A binder for Activator of Hsp90 ATPase homologue 1/2-like C-terminal domain-containing protein faces a site where aromatic and aliphatic side chains lie among charges and exposed backbone. It has to cover the oily groups while giving the polar ones partners to replace the water they lose.

The target sequence: MNDTTYTDAELAELDRIARQIDIDAPAERVWELIVRPGWYVNDGAVEADPDLRYEGDVAVVHHPTLGEFRFRTVELDKPRYAAFRWIGTPFRDESTPSTLVEFWIDERDGGGVTLRVVESGFSGLADDPAAWLKEREGNDKGWLAELEAAKVFVEKSAPAPTTRP

The starting design, a 79-residue minibinder with a long loop between two helices, is the first running best: GPLTPEQEARIAELKRQLDALIAQIKETAARDGVLPAFLYGGPHMIPADEDPDYSPELQALYKEFMAVYKEKLDIERSN

All structures and binding outcomes here are a computer model's predictions, and none is a measurement.

What happens when the binder's second helix takes Y69->N?

Prediction: Computed binding stays about the same. The tyrosine only grazes target H62, G67 and E68, which suggests that its ring adds little, although the mutant cannot be placed with confidence.

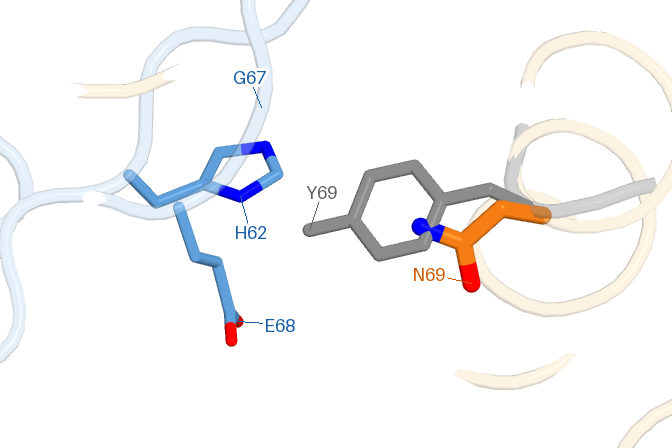
Y69->N near target H62, G67 and E68, with the old side chain gray, the new one orange and target residues blue. In every panel, a dashed line is a polar contact in that particular model; the text goes by what most predictions agree on, which may be fewer bonds.

How does the binder respond to Y40->I in its loop?

Prediction: There is no real change in computed binding. The tyrosine brushes target L66, while isoleucine finds no lasting partner, and binder M45 leaves target G138. Neither side chain seems well engaged in this setting.

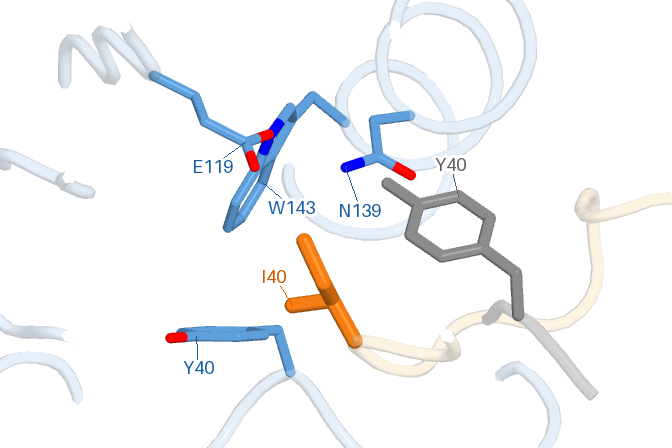
Binder Y40->I with target Y40, E119, N139 and W143.

What about M45->N in the loop together with Y62->F in the second helix?

Prediction: Computed binding goes down. In the running best, M45 lies against target G138 and Y62 against target F91; the mutant has no reliable pose. Losing either methionine's nonpolar reach or tyrosine's hydroxyl could be responsible.

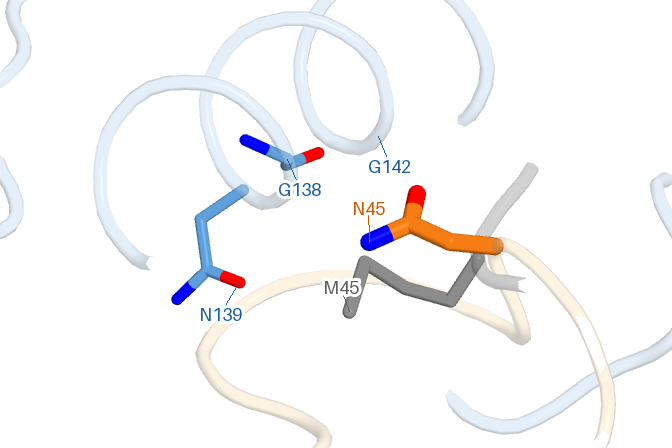
M45->N beside target G138, N139 and G142.

Where does the loop mutation F38->V lead when paired with R77->L in the second helix?

Prediction: Computed binding holds level. F38 rests on target T89, and valine touches W86 and R92 as well. Leucine gives up the salt bridge to target D51, while binder K26 gains one to target D93 and binder M45 loses target G138. These gains and losses may cancel.

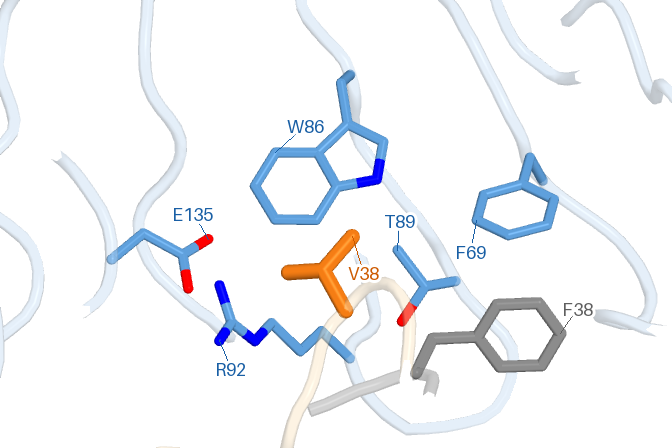
F38->V among target W86, T89 and R92.

What follows from adding positive charge with I25->K in the first helix and A37->R in the loop?

Prediction: The pair lowers computed binding. I25 sits against target F91, and A37 skims F91 and R92. Lysine may suit the aromatic ring less well, or arginine may repel R92, but the mutant's placement is too uncertain to tell.

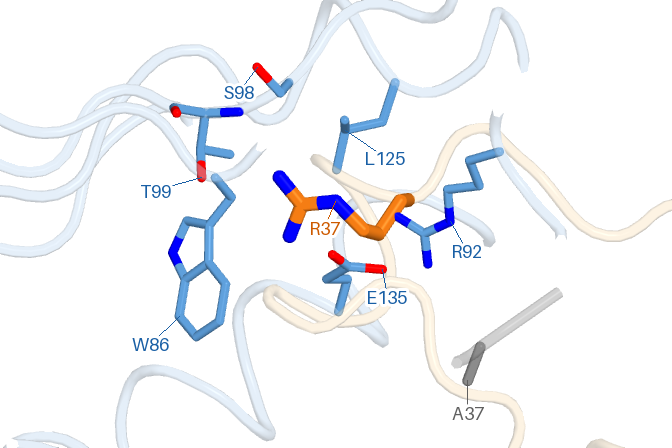
A37->R with target W86, R92, L125 and E135.

How does the loop take G33->E and D53->P?

Prediction: Computed binding drops, and no dependable pose emerges. G33 has no regular target partner, whereas D53 lies against target K134 and forms a salt bridge with it. Proline cannot supply that charge, though either mutation could also disturb the loop's shape.

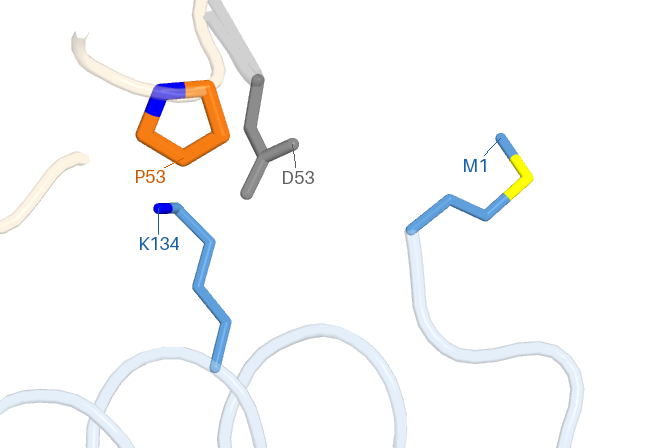
D53->P with target M1 and K134.

What does P36->E do in the same loop?

Prediction: It sends computed binding down. The proline presses on target F91, and its backbone hydrogen-bonds to target R92. The mutant's pose is unresolved, but a flexible, charged glutamate plausibly loses both the nonpolar contact and the stiffness that positions this backbone.

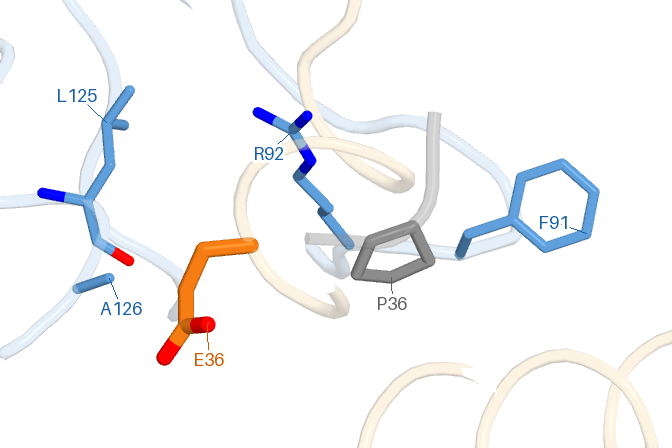
P36->E near target F91, R92, L125 and A126.

And what of the loop mutation G33->I alone?

Prediction: Computed binding falls. Contacts do not explain this, since the glycine makes no steady ones and the mutant cannot be placed reliably. Glycine may permit a bend that a branched side chain resists, which would also fit the mutant containing G33->E.

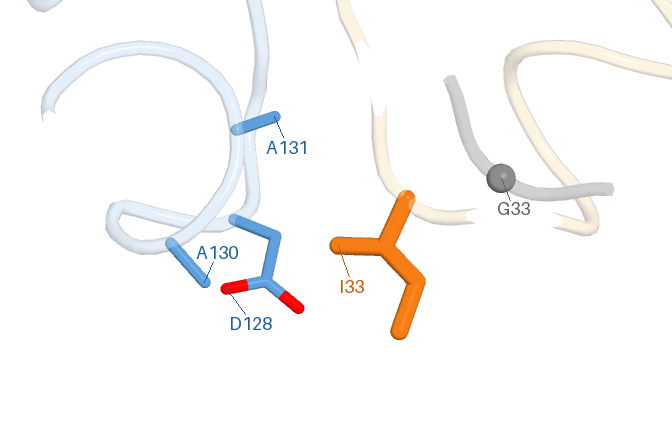
G33->I with target D128, A130 and A131.

How does Y69->H fare in the second helix?

Prediction: Computed binding is essentially unchanged. Where tyrosine makes only glancing contact, histidine rests on target T65 and L66 and hydrogen-bonds to their backbone. Binder L39 also reaches target F91. The new hydrogen bonds may merely repay the cost of displacing water.

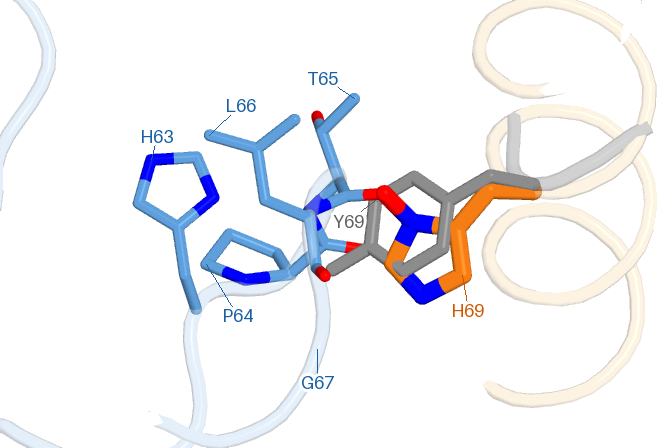
Y69->H beside target P64, T65, L66 and G67.

What comes of combining A37->S and H44->W in the loop?

Prediction: This mutant has lower computed binding and an uncertain pose. A37 lightly touches target F91 and R92, and H44 leans on target A145. Tryptophan may be too bulky there, or serine's hydroxyl poorly accommodated; the effects cannot be separated.

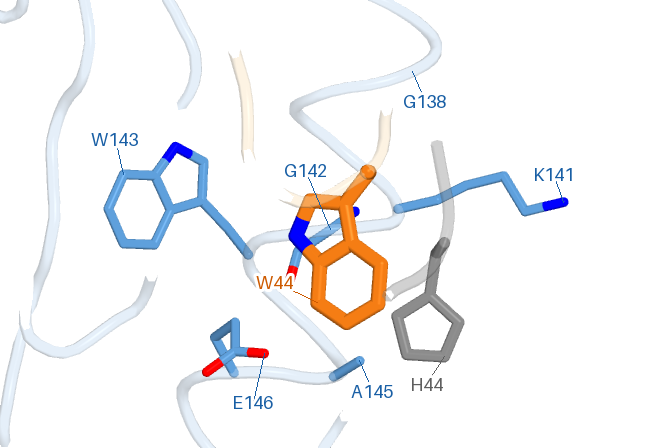
H44->W near target K141, G142, A145 and E146.

What if one positive side chain replaces another, with R77->K in the second helix?

Prediction: Computed binding goes up, and this mutant replaces the start as the running best. Arginine's salt bridge to target D51 gives way to lysine's faint contact with target P64. Elsewhere, binder K26 pairs with target D93 and the backbone of binder F38 bonds to target T89, while I22 and K26 lose their packing around target F91. The benefit may come from this wider adjustment more than from lysine's own contact.

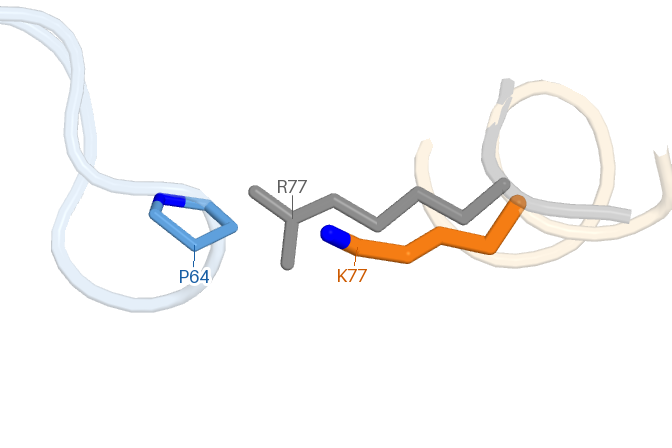
R77->K with target P64.

With K77 carried forward, what is the effect of Y40->I in the loop plus L73->Y in the second helix?

Prediction: Computed binding rises sharply, giving a new running best. The pose shifts, and binder position 40 moves from target F91 to the hydrophobic group of W86, F122 and L125. L73 touches target P64; tyrosine keeps that contact, adds target H62 and D51, and hydrogen-bonds to D51. Binder I22 and K26 return to F91, and the bridge to D93 is lost. Both new side chains suit their surroundings, so neither can take sole credit.

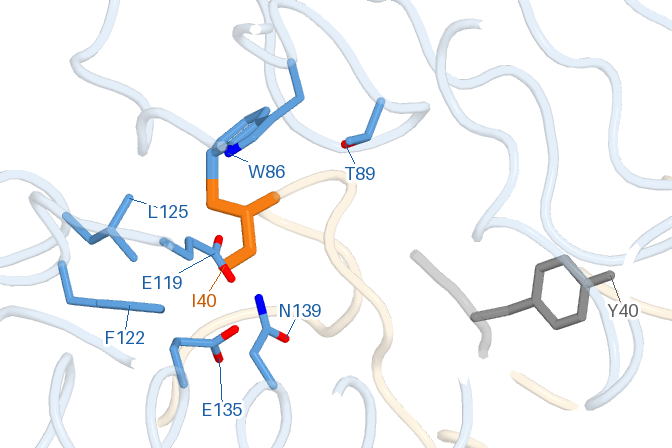
Binder Y40->I among target W86, F122 and L125.

How does this design respond to two smaller side chains, I40->A in the loop and Y69->N in the second helix?

Prediction: Computed binding climbs, and both mutations join the running best. Alanine keeps only target F122 from isoleucine's partners, but the neighbouring G41 gains a backbone hydrogen bond to target Y40. At binder position 69, tyrosine's packing on target P64, T65 and G67 narrows to T65, whose backbone the asparagine hydrogen-bonds. Less bulk may let the binder settle closer. Y69->N alone is neutral in the starting design, and its share here is unknown.

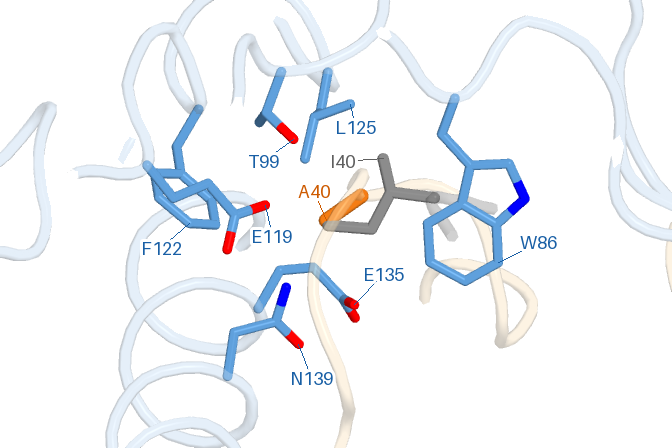
I40->A with target W86, E119, F122 and L125.

What results from A40->I in the loop alongside Y62->F in the second helix?

Prediction: Computed binding hardly moves, so the running best keeps A40 and Y62. Isoleucine trades target F122 for L125, E135 and N139, while binder G41 and G42 lose backbone hydrogen bonds to target E119 and N139, respectively. Extra packing may offset the lost bonds. Either ring at position 62 rests on target F91.

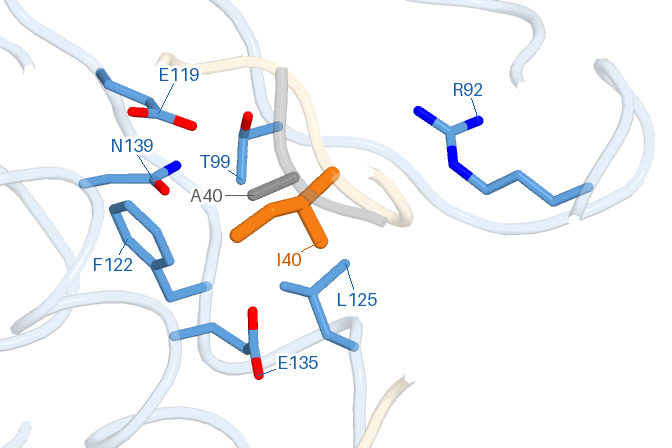
A40->I near target F122, L125, E135 and N139.

What happens with K26->Y in the first helix and Y73->L in the second?

Prediction: Computed binding goes down steeply, and neither mutation is kept. Position 26 exchanges packing on target F91 for a hydrogen bond to its backbone, and binder I22 and P36 also lose F91. Leucine retains target P64 but gives up H62 and the hydrogen bond to target D51. Either set of losses could explain the drop, despite new backbone bonds from the binder loop to target S98.

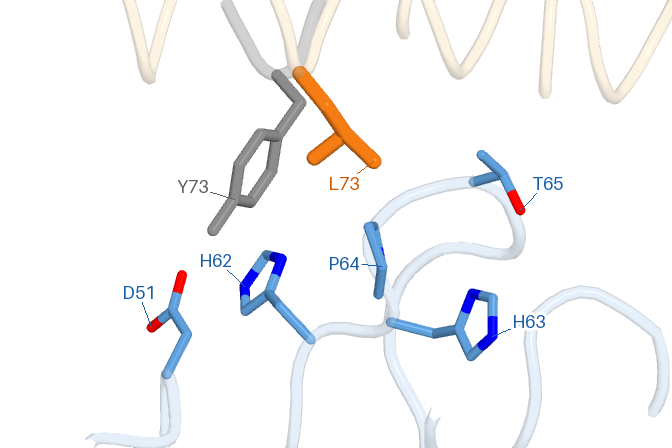
Y73->L with target D51, H62 and P64.

The overall best carries Y40->A, Y69->N, L73->Y and R77->K, with a confidently modelled interface and computed binding far above that of the start: GPLTPEQEARIAELKRQLDALIAQIKETAARDGVLPAFLAGGPHMIPADEDPDYSPELQALYKEFMAVNKEKYDIEKSN

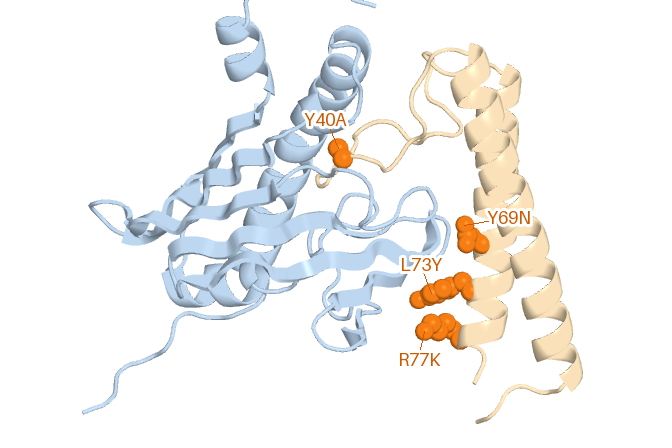
The whole final complex, with the target pale blue, the binder pale orange and side chains that differ from the start as orange spheres.

The predictions favor a binder that surrounds target F91 with nonpolar surface, here from I22, I25, K26, P36, F38, L39, Y62 and F65. Binder position 40 suits alanine or isoleucine. With alanine, the backbone of G41 and G42 hydrogen-bonds to target Y40, T99, E119 and N139. Further along the binder loop, the acidic D51 and D53 pair with target K134.

On the second helix, the favored design has a compact polar N69 at the backbone of target T65, and a tyrosine at 73 that covers target H62 and P64 while hydrogen-bonding to target D51. Lysine is preferred over arginine at 77, and in the final model it also reaches target D51.

The clearest things to avoid are isoleucine in place of binder G33 and glutamate in place of P36. Paired mutations argue more tentatively against a charge at 25 or 37, a bulky ring at 26 or 44, and giving up M45, D53 or Y73.